# Reading the interface of an MprA minibinder

The target is the response regulator MprA from Geobacteraceae.

Target sequence: MSIVKVLLIEDNSDDEFLALRTLKKMGFFDVKVARDGREAINMLLGDESAGLPPQIDPPSFMLLDLRLPKLDGLEVLRKLRSSGRTSGVPVYVLTSSEDPHDKEVCKNLGVIAFLPKPLTVDVFQSVLQSSAG

Starting binder: MKEKLIKKLLEFLKENYEASFSFEEKNGKLYVIIEFGDIKNKYAMKELLEYLLEDWKEDIKSFKILLEIYKEAEEIEQ

Folding the sequences together gives this model.
């Protein structure tokens, strides 16, 4: 048994605060935050063109907002799935939208579930209980 | 001695968090096991207390309670 490490990828400070509060109430205290898609990729994969290594080990799971500046969330997800370092990391998508195209793309890229904003313990608990069944 | 410390921390956690908590001792060190759904997490008690102290630093009453627990945990694990 080891510490569960979480990466939250979210640019909106209010959504970040609410997600962090919910994660802590669920007992996840080791949470890193990336505030745009480029930051997330640099943290997880580094920047080969600049000779920079990854900054963190792959997390136990990620919460990913698709609406990100610089590099959007779908592009982040595609990059992570194409790298052996991160291709197997569980991903939950944070969404305030029900775009069927985005949902289909995310499902094909192996997203575990969609979590509506604002993120609450009840929302996350119901997703976890459904997958345990 | 350890039971009183564990009871204090458990009461604080149950009041403020929505996970399941249990305690384990190995080689004189105290650990907290946290469960939510199928996900299990394990912290050394002092490590968890450091996270809690940071989270509750603006709530003076809670911070003092946690700091007392932290100091008692240090004494037990020495």
């Amino acid at each position: 048994m080891s510490i569960v490490k979480v990466l939250l990828i979210e640019d909106n400070s209010d959504d970040e605060f609410l997600a962090l509060r919910t994660l802590k109430k669920m007992g996840f205290f080791d949470v890193k935050v990336a505030r745009d898609g480029r930051e997330a990729i640099n943290m997880l994969l580094g920047d080969e063109s600049a000779g920079l290594p990854p900054q963190i080990d792959p997390p136990s799971f990620m919460l990913l907002d698709l609406r990100l500046p610089k590099l959007d969330g779908l592009e982040v997800l595609r990059k992570l799935r194409s790298s052996g370092r991160t291709s197997g990391v569980p991903v939950y998508v944070l969404t305030s939208s029900e775009d069927p195209h985005d949902k289909e793309v995310c499902k094909n890229l192996g997203v575990i579930a969609f979590l509506p904003k604002p993120l609450t313990v009840d929302v996350f608990q119901s997703v976890l209980q459904s997958s345990a069944g | 001695m350890k039971e009183k410390l564990i009871k204090k921390l458990l009461e604080f956690l149950k009041e403020n968090y929505e996970a399941s908590f249990s305690f384990e001792e190995k080689n004189g060190k105290l650990y907290v096991i946290i469960e939510f759904g199928d996900i299990k997490n394990k912290y050394a008690m002092k490590e968890l207390l450091e996270y809690l102290l940071e989270d509750w630093k603006e709530d003076i009453k809670s911070f003092k309670i946690l700091l007392e627990i932290y100091k008692e945990a240090e004494e037990i694990e020495q």

Every structure and binding outcome here is a computed prediction, not a measurement.

## The second strand and second helix

Which way does binding move with the binder mutations F36→L + E47→Q?

Prediction: Sharply upward. On the binder's second strand, F36 lies against target M26, V121, Q125 and L128. Leucine keeps Q125 and L128 but trades the others for target F28 and Q129. On the second helix, Q47 rests against target I3, which glutamate only grazes. A smaller hydrophobic side chain may seat better at 36, though this pair alone cannot assign credit. Both mutations enter the baseline, the best design so far.

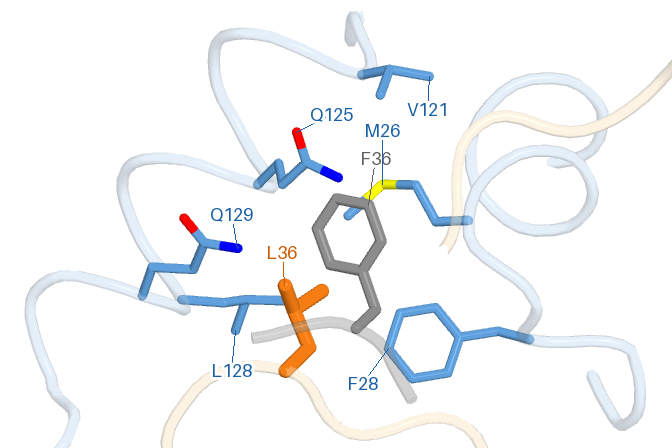
F36→L, with the old side chain gray, the new one orange, and target M26, F28, V121, Q125, L128 and Q129 blue. In every panel, a dashed line is a polar contact in that particular model; some don't hold up in repeat predictions, and the text doesn't count them.

## The third strand and its surroundings

Does binding survive Y43→M intact?

Prediction: No, it weakens greatly. Binder Y43, on the third strand, touches target I3 and F29 and hydrogen-bonds to the backbone of target G27 and F29. The candidate has no reliable modelled placement, perhaps because methionine offers neither ring nor hydroxyl.

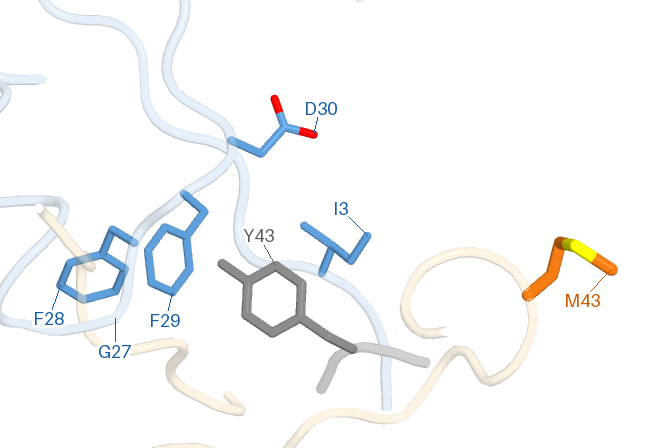
Y43→M overlaid on the baseline pose, with target I3, G27 and F29.

How does I39→V compare with the baseline?

Prediction: It binds far worse. Binder I39, on the same strand, nestles among target V4, F28, F61 and L128. Valine is a carbon shorter and may underfill this hydrophobic patch, although the complex is too uncertain to show it.

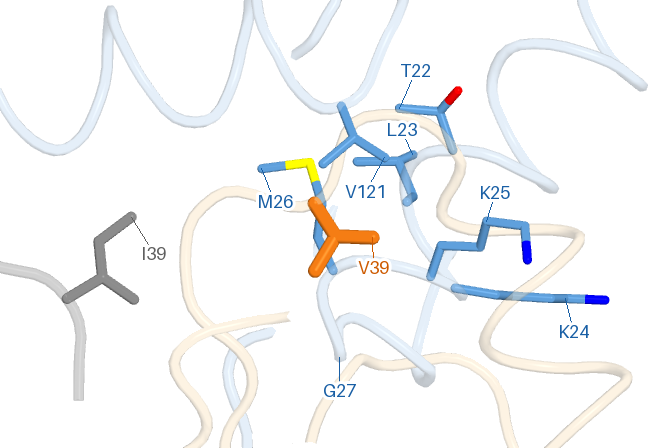
I39→V overlaid on the baseline pose, with target K25, M26, G27 and V121.

In which direction does Y43→M + Y51→R take binding?

Prediction: Steeply downward. Binder Y51, on the second helix, leans on target F29 and D30 and hydrogen-bonds to D30. Arginine could in principle pair with that aspartate, but no convincing complex emerges. Y43→M is already damaging alone, so arginine's share is unknown.

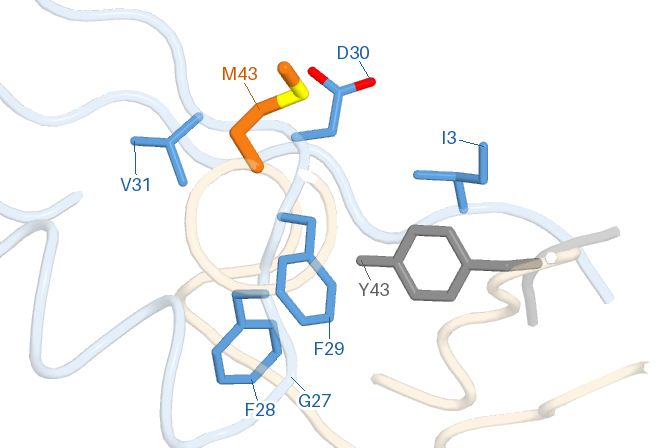
Y43→M from this pair, overlaid on the baseline pose, with target I3, F29 and D30.

Does binding hold up under Y43→E?

Prediction: No, it falls a long way. Glutamate puts a charge where the binder's ring meets hydrophobic target I3 and F29. That mismatch is a plausible cause, though the new contacts cannot be placed reliably.

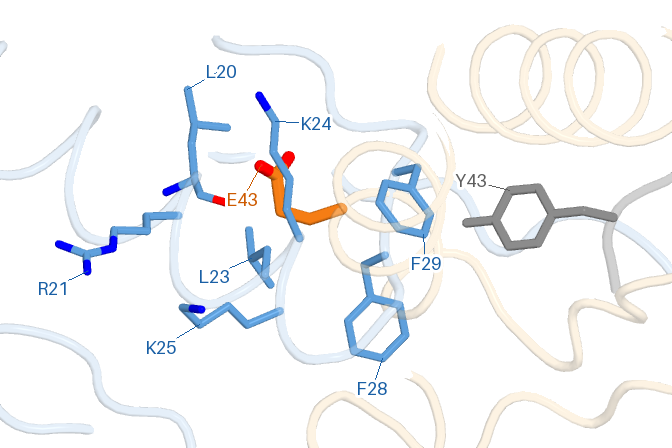
Y43→E overlaid on the baseline pose, with target K24, K25, F28 and F29.

Following N41→Q, how does the binder compare with the baseline?

Prediction: It binds better. At this third-strand position, both amides touch target V4 and hydrogen-bond to the backbone of target V4 and G27. Elsewhere, binder I34 gains target F29 and binder L36 trades target L128 for M26, while binder A19 and D38 lose target M26 and A132, respectively. Glutamine's extra reach may preserve the bonds while letting its neighbours resettle. Q41 joins the baseline.

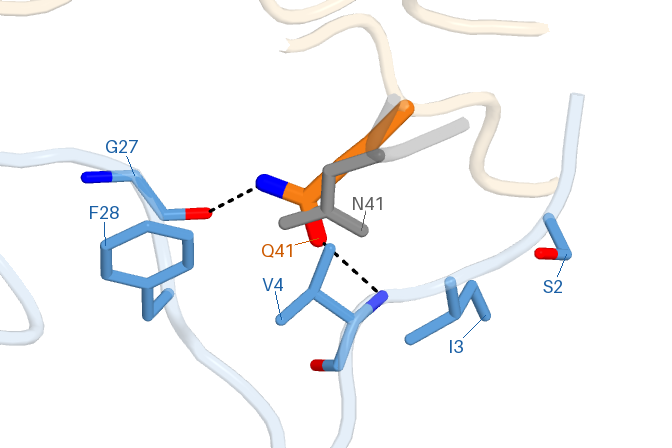
N41→Q beside target I3, V4, G27 and F28.

Which way does G37→A + Y51→K shift binding?

Prediction: Far downward. Binder G37, in a loop, only brushes target Q129, whereas binder Y51 engages target F29 and D30. With no dependable structure for the candidate, either a stiffer loop or the missing ring could be responsible.

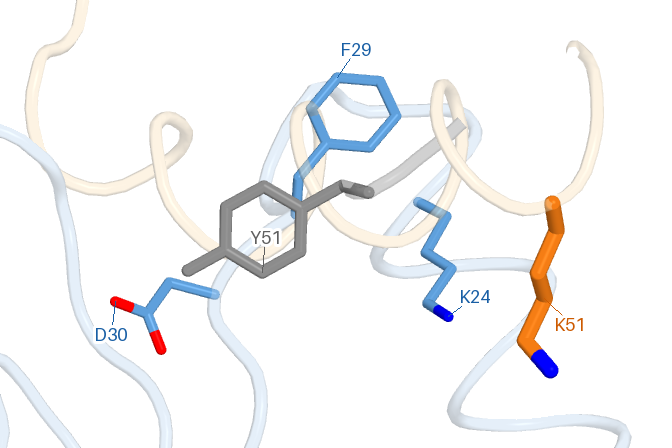
Y51→K from this pair, overlaid on the baseline pose, with target K24, F29 and D30.

Does binding come through K40→I + K42→F intact?

Prediction: No, it weakens severely. Both third-strand lysines rest against target M1, and their hydrophobic replacements leave the binder's position unresolved. The old contacts do not explain so large a loss.

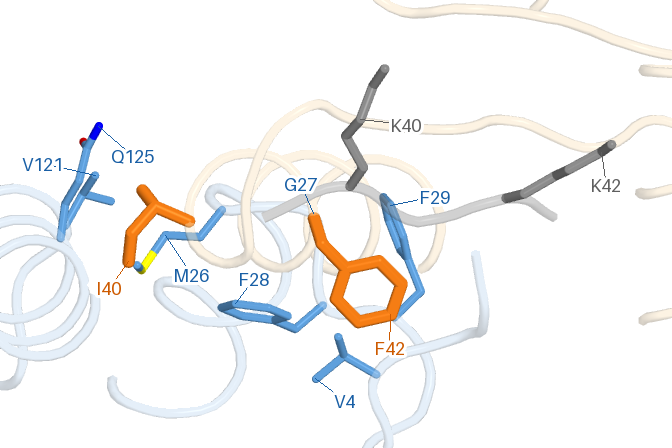
K40→I + K42→F overlaid on the baseline pose, with target V4, M26, F28 and F29.

Where does Y51→K alone stand against the baseline?

Prediction: It binds much worse. This mutation is enough to leave the complex uncertain without G37→A. Lysine's charge would suit target D30, so the loss suggests that tyrosine's ring against target F29 matters more.

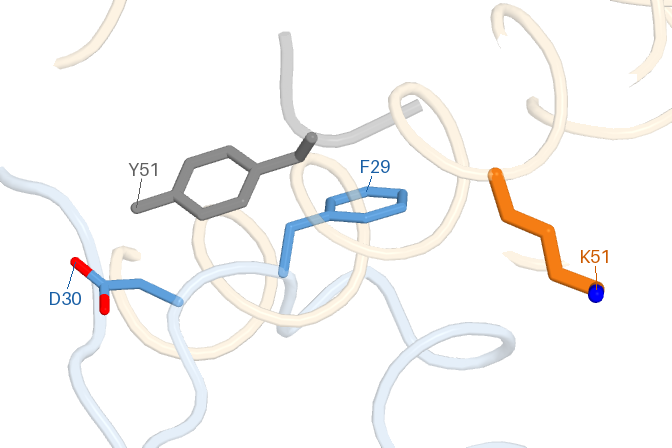
Y51→K overlaid on the baseline pose, with target F29 and D30.

What direction does binding take with G37→Q + Y43→W?

Prediction: Strongly downward. Binder Y43 contacts target I3 and F29 and bonds to the F29 backbone. Tryptophan is still aromatic, but bulkier and without a hydroxyl, while glutamine may constrain the binder's loop near target Q129. No trustworthy arrangement emerges, and the two effects cannot be separated.

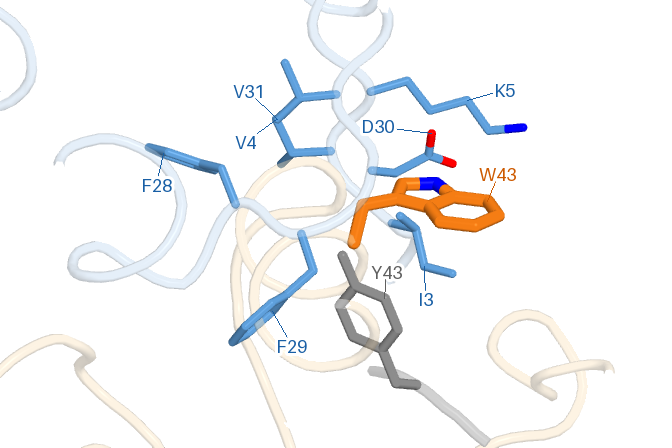
Y43→W from this pair, overlaid on the baseline pose, with target I3, V4 and F29.

Is binding preserved with Y43→E + Y51→E?

Prediction: No, it deteriorates badly. Both binder rings contact target F29, and acids in their place might also repel target D30. The modelled complex is too doubtful to confirm this, and Y43→E alone already causes a large loss.

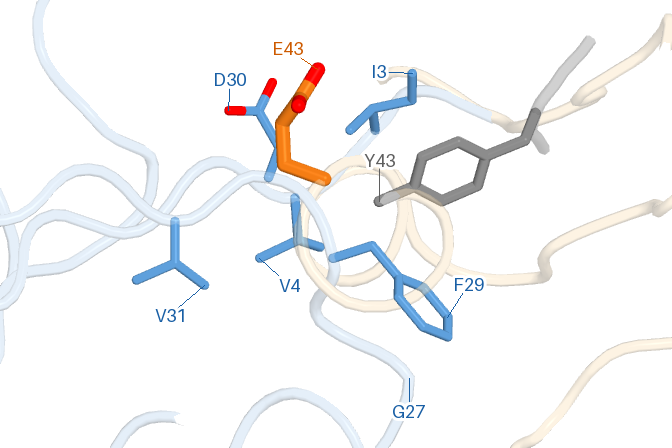
Y43→E from this pair, overlaid on the baseline pose, with target I3, F29 and D30.

## Around the target's N-terminus and F29

After Q47→E, how does the binder compare with the baseline?

Prediction: It binds comparably. Here either residue merely skims target I3, and binder Y51 loses its hydrogen bond to target D30 at no evident cost. Since this restores the starting glutamate, F36→L probably accounts for the first candidate's gain. The baseline keeps Q47.

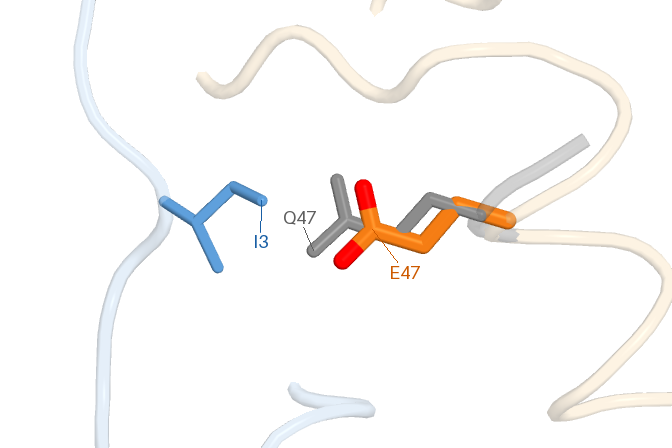
Q47→E beside target I3.

Which way does binding go with Q41→V + K42→W?

Prediction: Down, by a wide margin. Valine's side chain cannot reproduce Q41's hydrogen bonds to the backbone of target V4 and G27, and tryptophan adds bulk where lysine meets target M1. Either could matter, as the candidate finds no clear seat on the target.

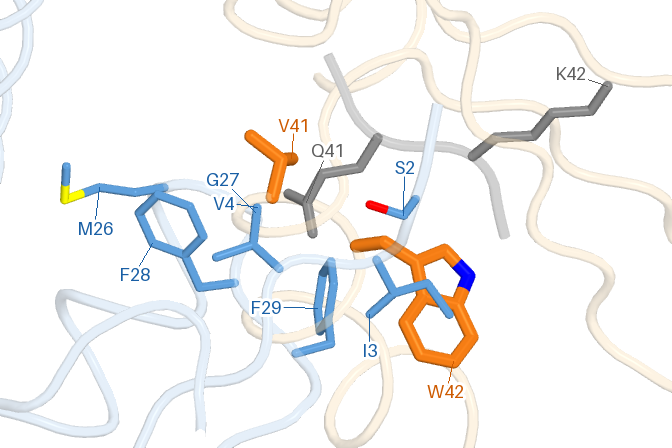
Q41→V + K42→W overlaid on the baseline pose, with target S2, V4 and G27.

Does binding survive L52→F undiminished?

Prediction: No, it weakens. From the binder's second helix, both side chains press against target F29. The larger ring may fit less comfortably, but the unchanged contact does not explain the drop. L52 stays.

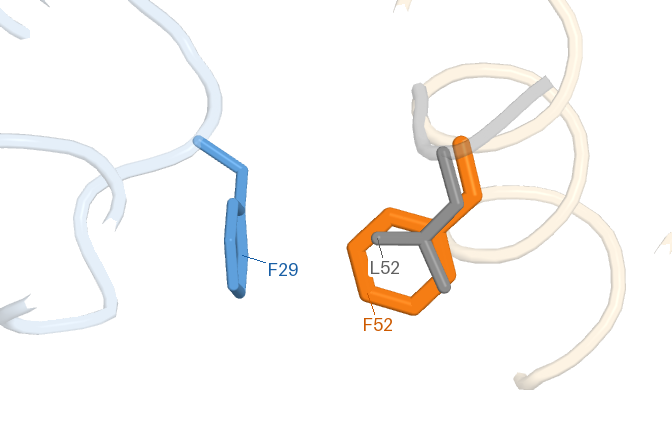
L52→F beside target F29.

## Beside target K25 and M1

How does E18→I fare against the baseline?

Prediction: It binds about equally well. This binder loop residue keeps its backbone hydrogen bond to target K25 and its contact with target V121. Isoleucine adds packing against K25, and binder D38 reaches target A132, without clear benefit. The backbone may be what counts here, and E18 stays.

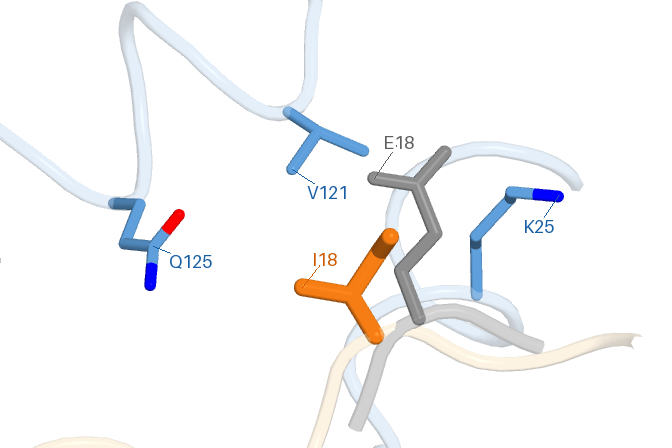
E18→I beside target K25, V121 and Q125.

In which direction, if any, does K40→L move binding?

Prediction: No clear change. Binder K40 lies against target M1, while leucine only grazes target M1 and S2, so close contact here seems dispensable. The baseline keeps K40.

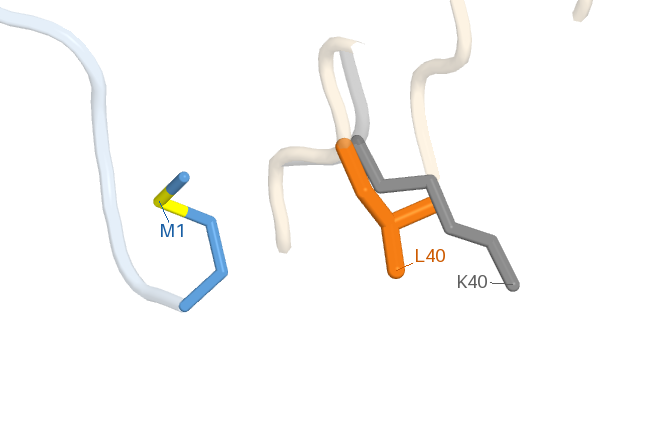
K40→L beside target M1.

## What MprA wants from a binder

The best design of the series carries F36→L + N41→Q + E47→Q and is predicted to bind far better than the start, with a confidently modelled interface.

Final binder: MKEKLIKKLLEFLKENYEASFSFEEKNGKLYVIIELGDIKQKYAMKQLLEYLLEDWKEDIKSFKILLEIYKEAEEIEQ

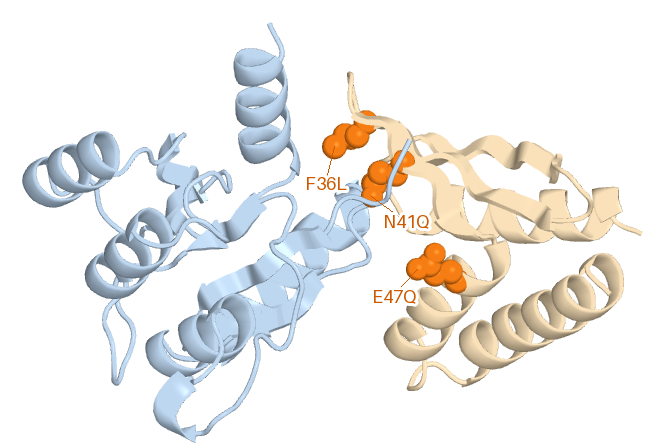
The final complex, with the target pale blue, the binder pale orange, and the side chains changed by F36→L + N41→Q + E47→Q as orange spheres.

The predictions favor surrounding target F29 with aromatic and aliphatic side chains, here binder Y17, F21, I34, Y43, L48, Y51 and L52. Against target F28, they favor isoleucine at binder position 39 and probably leucine at 36.

Polar contacts frame this packing. Glutamine is preferred to asparagine at binder position 41, where it bonds to the backbone of target V4 and G27. The binder's backbone around E18 bonds to target K25, and binder D55 forms a salt bridge with target K24, though no candidate tests that pair.

Binder positions 18, 40 and 47 tolerate the single mutations tried. The predictions argue against replacing either Y43 or Y51, shortening I39, or enlarging L52 to phenylalanine. Mutations at binder G37 and K42 appear only in poorly ranked pairs, so they call for caution, but their own effects remain unknown.